# Substitutions in an antibody Fv directed at YdfB

The binder covers a surface of strands, flanking loops and a helical edge on the N-acetyltransferase domain of YdfB, an uncharacterized Bacillus subtilis protein.

Target sequence: LVLKRIDEDIISHSTAFNSAYYEEYWNSVSQFASKGFGFAVLHGNHVVSECTSIFLGHNRAEMDIYTLEEYRGLGLAYCVANRFIAFCMENGIVPSWDCDICNNSSIALAAKLGFKTVTEYTIYYSG

Starting Fv: VH: QITLKESGPTLVKPTQTLTLTCTFSGFSLDRPAVGLSWIRQPPGKALEWLASIRRYDWKYYNPSLKSRLTVTKDTSKNQVVLTMTNMDPVDTATYYCARFFKLGFDYWGQGTLVTVSS VL: DIQMTQSPSSLSTSVGDRVTITCRASQDIDYYLAWYQQKPGKAPKLLIYDADYLQSGVASRFSGSGSGTDFTFTISSLQPEDVATYFCQQNYSGSMTFGQGTKLEIK

Predicted structure:
């Protein structure tokens, strides 16, 4: 298993955060490659877990996470999310995550990563 | 192509329950930073947010109206339904459904005027 | 609830004039503010999001600025088609609120 920064090649091999995904949020893959950031865990040629930015605003980055079902429970979501947060901290960026407070698995992961609730559905990293 | 359209009764009697349906196309509510909201506007007055529904059936309600509102979705039909109980003449307004995407309401339905009177 | 107060409530200016509308939040909302244009009988149209980002397809004469509690919407050179009511809206909290609106007319 290898952790890498998401680039156009990784996007071309992703089933979840694929070209259509980045076109929806960023208008193009090239705009994401230029302005965005994200991290993925690969198993061979397969992208198995990802944490990416879906938009930026001022010094904030909204993140999304996906792990292939057969690779869940291995701590991969925590791994890619932690790398994403580290990148944000290195660059003066505040990561935020649109997370339903009633979803126990998302709440558990958010707590392990140090997120705190700002509203009923938006949480942010506080350290 | 993203579209939203409100449907339902245009005349409701006081105390009755209003049920409005928003039929949408061109996007999915099962995506982050996407929501569908109901927003109303009494004639000549400000917009008032009523309720939102998001992925994982995550629901949010205007606190002043929460006891009267229910929002549900049917993703197989691309529909979101608003139910508002105990209607009163002061609830006369144009009711919009609108898509919240990232940081704003970027697509709106045309709205439907609902009149509450005897 | 976060109260959004717009000023002025109405104004009448000439084509070509610079228009300024302000919006004040009752608490710090960071940059979580949008501006909308609404013409009679029509749904609102998003112009500005995140305080100062121009929505795709919106004319460059529209702009926004500010953060925290004080926000400004500007039309650099008023055009006849800009006659409308303008609303600000906060999306900092889950209980979204709109300003009461500013009705813009041409003399």

Numbering is sequential along each chain. Binder residues are marked heavy or light, and all others belong to the target. Every structure and binding change here is a computational prediction, unconfirmed by measurement. Each trial modifies the current lead, initially the starting Fv, and only improvements are carried forward.

## Trial 1: leucine in place of heavy Tyr60, tyrosine in place of heavy Lys102

Heavy Tyr60 rests against Glu120 and Tyr121; heavy Lys102 contacts Phe55 and hydrogen-bonds to the Tyr25 backbone. The predicted effect on binding, judged against the current lead, is a reduction. The leucine keeps both contacts, while the new tyrosine bonds to the Leu56 backbone instead. Its bulk may shift the fit, though neither substitution is isolated.

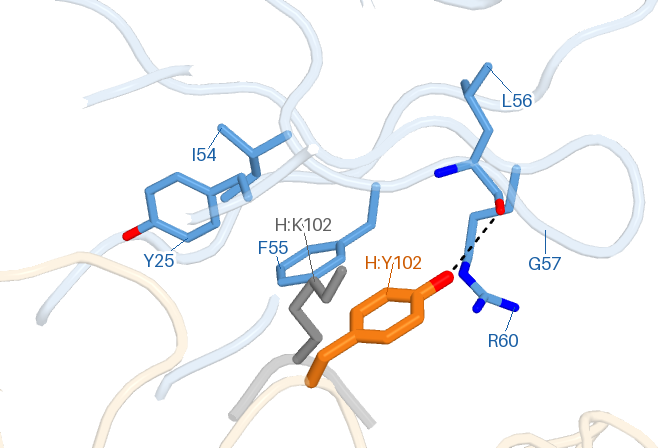
Tyrosine (orange) in place of heavy Lys102 (gray), with target Tyr25, Phe55 and Leu56 (blue). Throughout, dashed lines are the polar contacts of just the one model drawn; the text counts only contacts that most of the models share.

## Trial 2: lysine in place of heavy Arg31, aspartate in place of light Tyr31

Heavy Arg31 touches Tyr21 and Tyr25 and salt-bridges Glu24; light Tyr31 contacts His58. The pair appears inconsequential for predicted binding. Lysine preserves the bridge, and aspartate engages His58 and Arg60, gains perhaps offset by hydrogen bonds lost elsewhere.

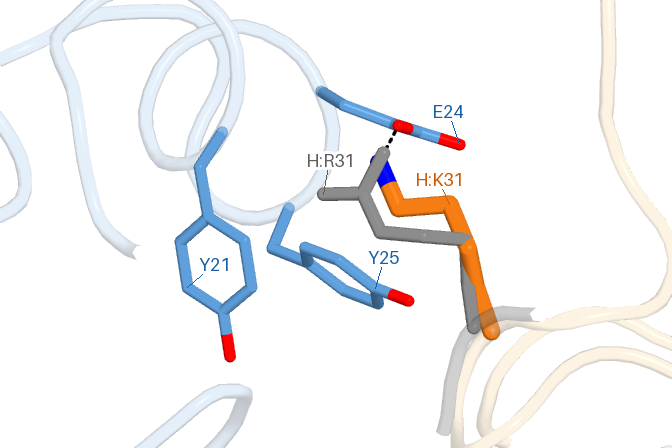
Lysine in place of heavy Arg31, with target Tyr21, Glu24 and Tyr25.

## Trial 3: tryptophan in place of light Tyr32, glutamine in place of light Asp50

Light Tyr32 hydrogen-bonds to Arg60, which light Asp50 salt-bridges. Given these substitutions, modelled binding drops. Tryptophan only grazes Arg60, and neutral glutamine lies against Phe55 and His58. The lost charge pair is a plausible cause, although light Asp30 forms another with Arg60.

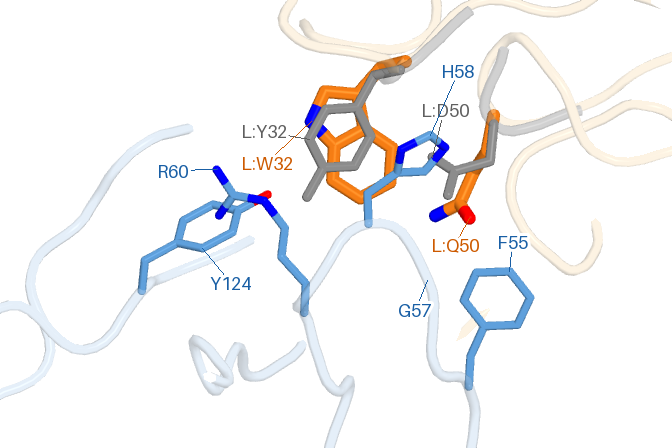
Tryptophan and glutamine in place of light Tyr32 and Asp50, with target His58 and Arg60.

## Trial 4: histidine in place of heavy Arg54, glutamine in place of light Tyr92

Heavy Arg54 pairs with Asp98 and touches Tyr121; light Tyr92 contacts Val118. The prediction is essentially unchanged binding. Neither replacement makes appreciable contact, so the old interactions seem dispensable or compensated elsewhere.

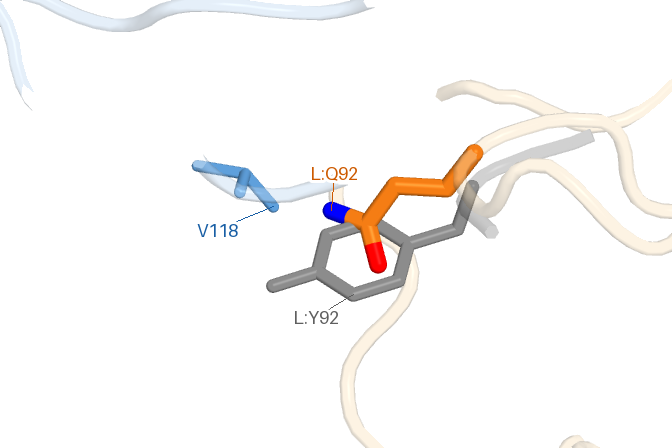
Glutamine in place of light Tyr92, with target Val118.

## Trial 5: lysines in place of heavy Tyr60 and light Tyr31

The heavy tyrosine meets Glu120 and Tyr121, the light one His58. The computed effect on binding is neutral. Light Lys31 still touches His58, while heavy Lys60 gives up Tyr121 for a salt bridge to Glu120, apparently an even exchange.

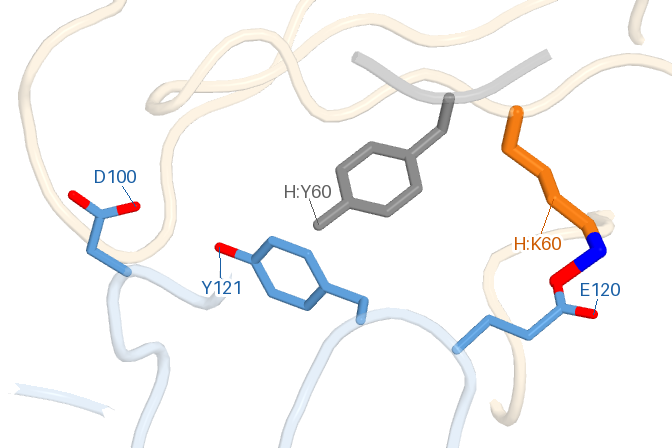
Lysine in place of heavy Tyr60, with target Glu120 and Tyr121.

## Trial 6: tyrosine in place of heavy Arg31, leucine in place of light Asp30

Heavy Arg31 salt-bridges Glu24, and light Asp30 brushes Arg60. These substitutions appear detrimental to predicted binding. Tyrosine stays against the helix without the bridge, and leucine finds no lasting partner. Each removes a charge complementary to the target, so either could contribute.

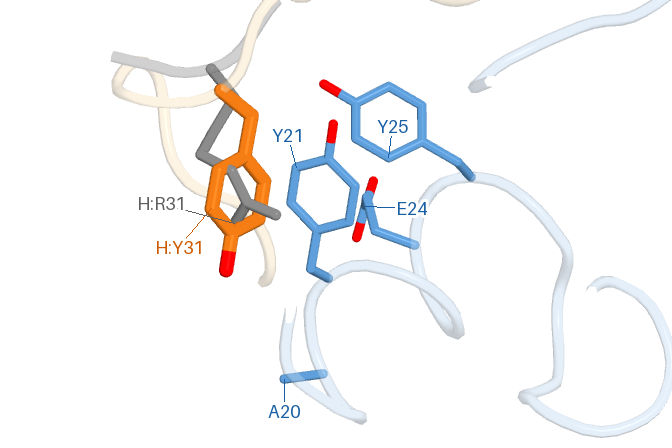
Tyrosine in place of heavy Arg31, with target Tyr21, Glu24 and Tyr25.

## Trial 7: arginine in place of heavy Trp58, alanine in place of heavy Gly104

Heavy Trp58 covers Asp98 through Asp100, hydrogen-bonding to the last; heavy Gly104 has no stable contact. Modelled binding stays level. Arginine salt-bridges Asp98, bonds to the Cys99 backbone and touches Ile101, probably replacing what the ring supplies. Alanine remains unengaged.

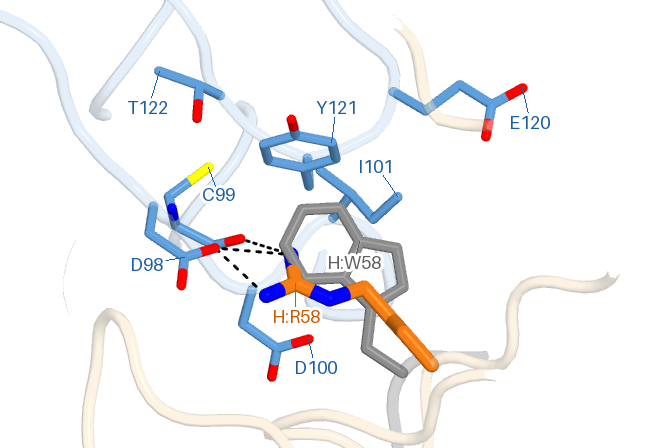
Arginine in place of heavy Trp58, with target Asp98, Cys99 and Ile101.

## Trial 8: tyrosine in place of heavy Arg31, arginine in place of heavy Trp58

Heavy Arg31 meets the helix around Glu24, and heavy Trp58 the Asp98 loop. The prediction is little change in binding. The new arginine repeats its trial 7 contacts, while tyrosine merely skims Tyr25, suggesting that the Glu24 bridge is not essential here.

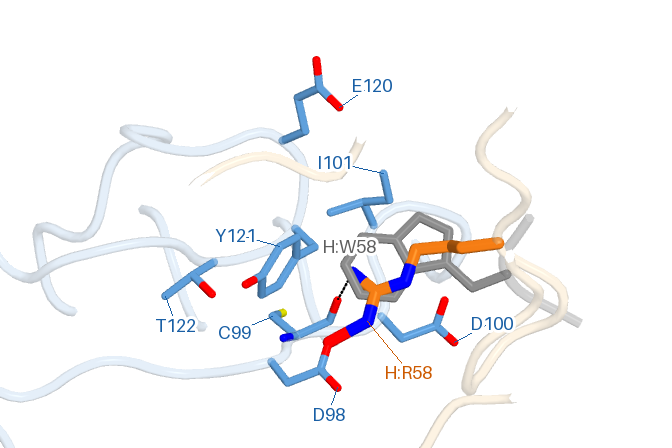
Arginine in place of heavy Trp58, with target Asp98 through Ile101.

## Trial 9: arginine in place of heavy Trp58, glutamine in place of light Asn91

Heavy Trp58 lies on the Asp98 loop; light Asn91 lacks a consistent target partner. The predicted effect on binding is an improvement, and this design becomes the current lead. Arginine again engages Asp98 and Ile101 but now bonds to the Tyr121 backbone. Glutamine makes no lasting contact and might act indirectly; the contacts do not fully explain the difference from trials 7 and 8.

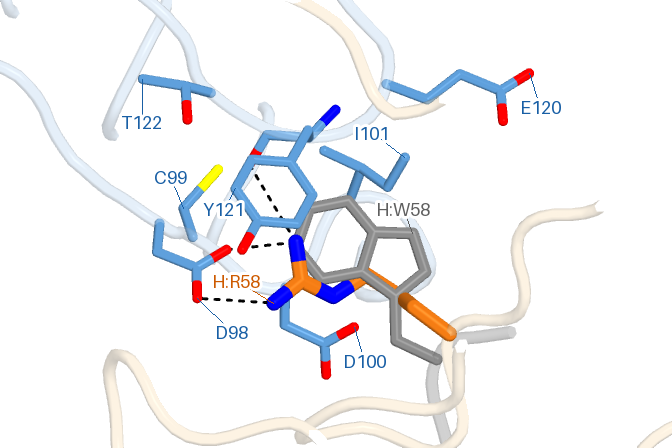
Arginine in place of heavy Trp58, with target Asp98, Ile101 and Tyr121.

## Trial 10: leucine in place of heavy Ala33, valine in place of heavy Phe101

Heavy Ala33 touches Phe55, and heavy Phe101 lies against Glu24 and Tyr25. The pair appears detrimental to computed binding. Leucine reaches Ile54 and Glu62, but the short valine loses hold of the target. The missing aromatic contact with Tyr25 is a likely cost.

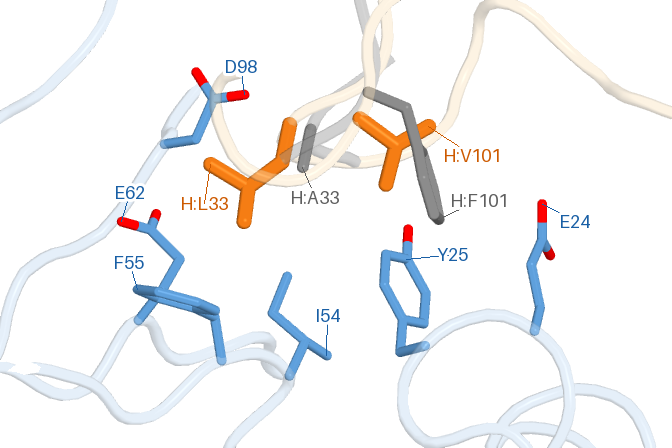
Leucine and valine in place of heavy Ala33 and Phe101, with target Tyr25, Ile54 and Glu62.

## Trial 11: glutamate in place of light Asp30, methionine in place of light Gly94

Light Asp30 grazes Arg60, and light Gly94 grazes Tyr121. Predicted binding holds steady. Glutamate keeps the charge and brushes Asn59, while methionine settles against Thr119, perhaps too peripheral a contact to matter.

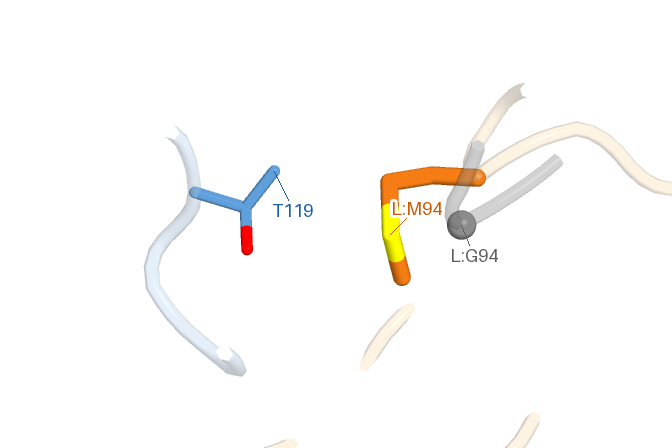
Methionine in place of light Gly94, with target Thr119 and the old binder overlaid on the new pose.

## Trial 12: leucine in place of heavy Lys102, arginine in place of heavy Leu103

Both CDR-H3 residues contact Phe55, and the lysine also bonds to the Tyr25 backbone. The prediction is enhanced binding, so both substitutions enter the current lead. Leucine nestles among Tyr25, Ile54 and Phe55, while arginine keeps Phe55 and salt-bridges Glu62. Reversing the order of charged and nonpolar side chains seems to give each a better-matched neighbor.

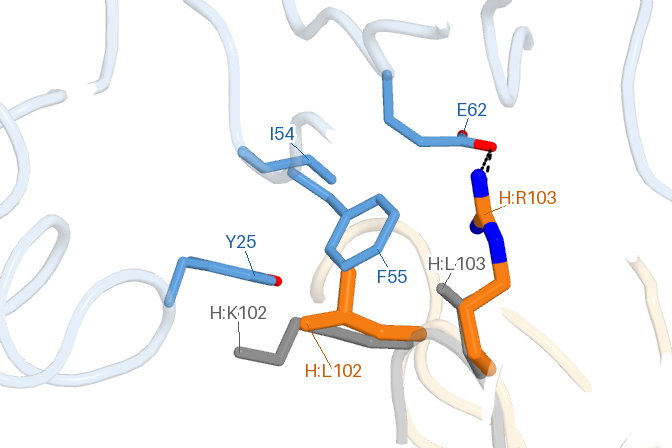
Leucine and arginine in place of heavy Lys102 and Leu103, with target Tyr25, Ile54, Phe55 and Glu62.

## Trial 13: lysine in place of heavy Leu102, glutamate in place of light Tyr31

Heavy Leu102 contacts Tyr25, Ile54 and Phe55; light Tyr31 touches His58. The modelled effect on binding is a reduction. Lysine regains its backbone bond but covers less nonpolar surface, glutamate pairs with Arg60, and heavy Arg103 loses its Glu62 bridge. This suggests, without proving, that the leucine helps position its neighbor.

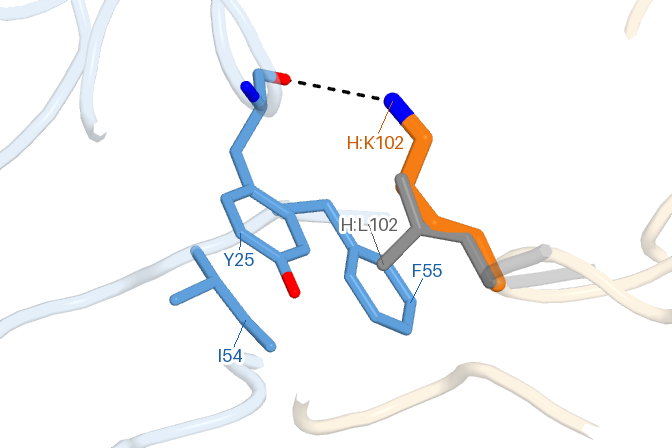
Lysine in place of heavy Leu102, with target Tyr25, Ile54 and Phe55.

## Trial 14: tryptophan in place of heavy Pro32, histidine in place of light Tyr92

Heavy Pro32 fits against Tyr25, Ile54 and Asp64; light Tyr92 now touches Thr119. The pair appears severely detrimental to predicted binding. Tryptophan extends from Asp64 onto the Asp98 loop, histidine makes only glancing contact, and heavy Arg55 and Arg58 lose their bridges to target Asp64 and Asp98. The large indole probably disrupts this charged network.

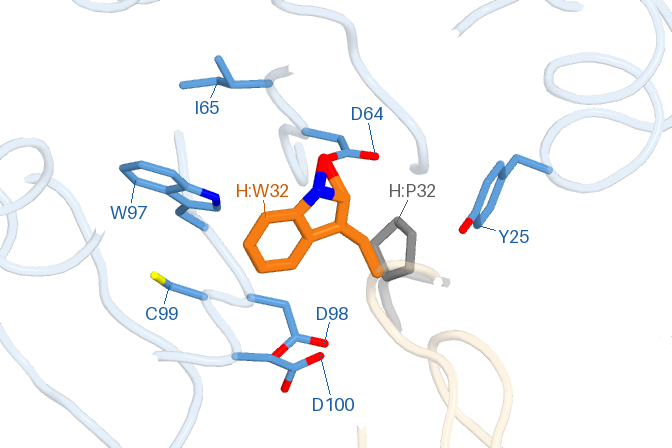
Tryptophan in place of heavy Pro32, with target Tyr25, Asp64 and Asp98.

## Trial 15: valine in place of heavy Ala33, arginine in place of light Tyr32

Heavy Ala33 scarcely reaches Ile54 and Asp98; light Tyr32 now hydrogen-bonds to Tyr124. Computed binding rises, and the current lead takes both substitutions. Valine rests against Asp98 with a backbone hydrogen bond, while arginine keeps the Tyr124 bond and salt-bridges Glu62. Closer fit and charge complementarity may both contribute.

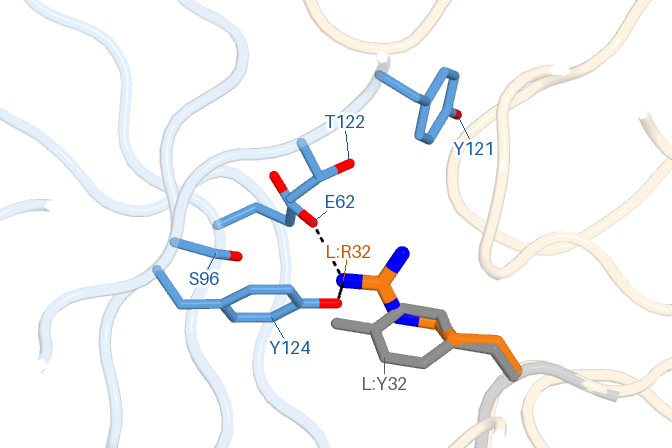
Arginine in place of light Tyr32, with target Glu62 and Tyr124.

## Trial 16: tyrosine in place of light Asp30, asparagine in place of light Ser93

Light Asp30 now salt-bridges Arg60; light Ser93 skims Thr119 and Tyr121. The prediction is reduced binding. Asparagine remains marginal, while tyrosine leans on Arg60 and bonds to the His58 backbone. Together with trials 6 and 11, this suggests a preference for an acid at light position 30.

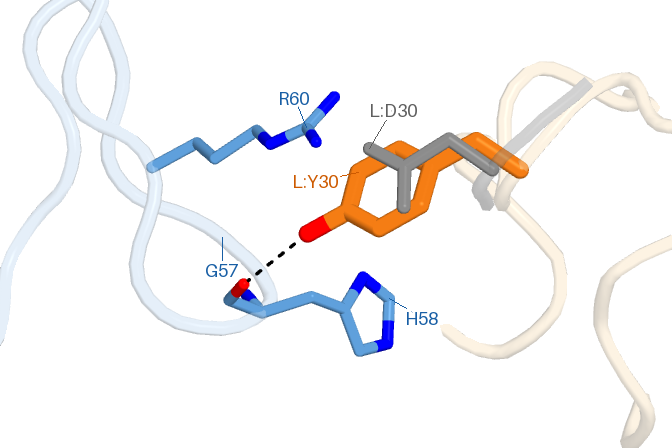
Tyrosine in place of light Asp30, with target His58 and Arg60.

## Trial 17: lysine in place of heavy Arg31, arginine in place of heavy Tyr56

Heavy Arg31 pairs with Glu24, and heavy Tyr56 covers Cys99 and Asp100. The expected effect on binding is a reduction. Lysine keeps the bridge, but the new arginine touches only Asp100, and heavy Arg55 loses its Asp64 bridge. Since trial 2 tolerates this lysine, losing the tyrosine is the likelier cause.

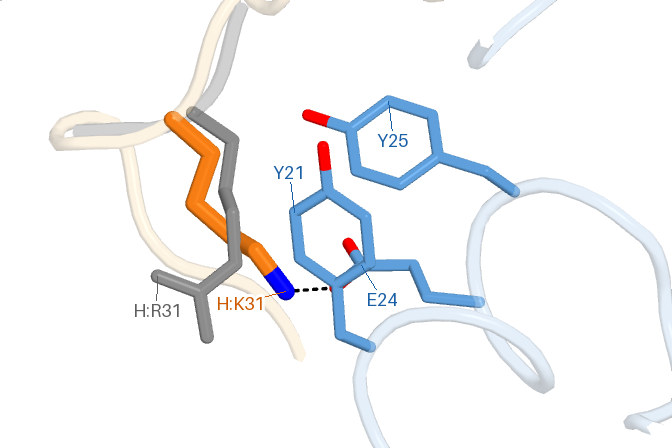
Lysine in place of heavy Arg31, with target Glu24 and Tyr25.

## The resulting design and the target's preferences

The best design comes from trial 15 and carries heavy Val33, Arg58, Leu102 and Arg103 with light Arg32 and Gln91. It is predicted to bind far better than the starting Fv, through a confidently modelled interface.

Final Fv: VH: QITLKESGPTLVKPTQTLTLTCTFSGFSLDRPVVGLSWIRQPPGKALEWLASIRRYDRKYYNPSLKSRLTVTKDTSKNQVVLTMTNMDPVDTATYYCARFFLRGFDYWGQGTLVTVSS VL: DIQMTQSPSSLSTSVGDRVTITCRASQDIDYRLAWYQQKPGKAPKLLIYDADYLQSGVASRFSGSGSGTDFTFTISSLQPEDVATYFCQQQYSGSMTFGQGTKLEIK

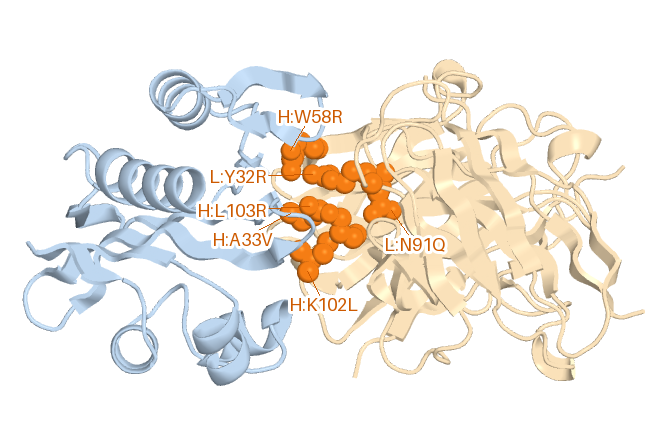
The final complex, with target pale blue, binder pale orange and substituted side chains as orange spheres.

The predictions favor arginines placed to reach the target's acids: heavy 103 and light 32 at Glu62, heavy 55 at Asp64, and heavy 58 at Asp98. The nonpolar patch of Tyr25, Ile54 and Phe55 suits compact heavy Pro32, aromatic heavy Phe101 and aliphatic heavy Leu102. Heavy Val33 and heavy Tyr56 line the Asp98 loop, while acids at light 30 and 50 suit the His58 and Arg60 edge.

Because substitutions come in pairs, these individual preferences remain inferences. The predictions disfavor bulky rings at heavy 32, removing the rings at heavy 56 or 101, and neutralizing those light-chain acids. Added positive charge alone does not suffice; it is favored where it forms a salt bridge and preserves the neighboring nonpolar fit.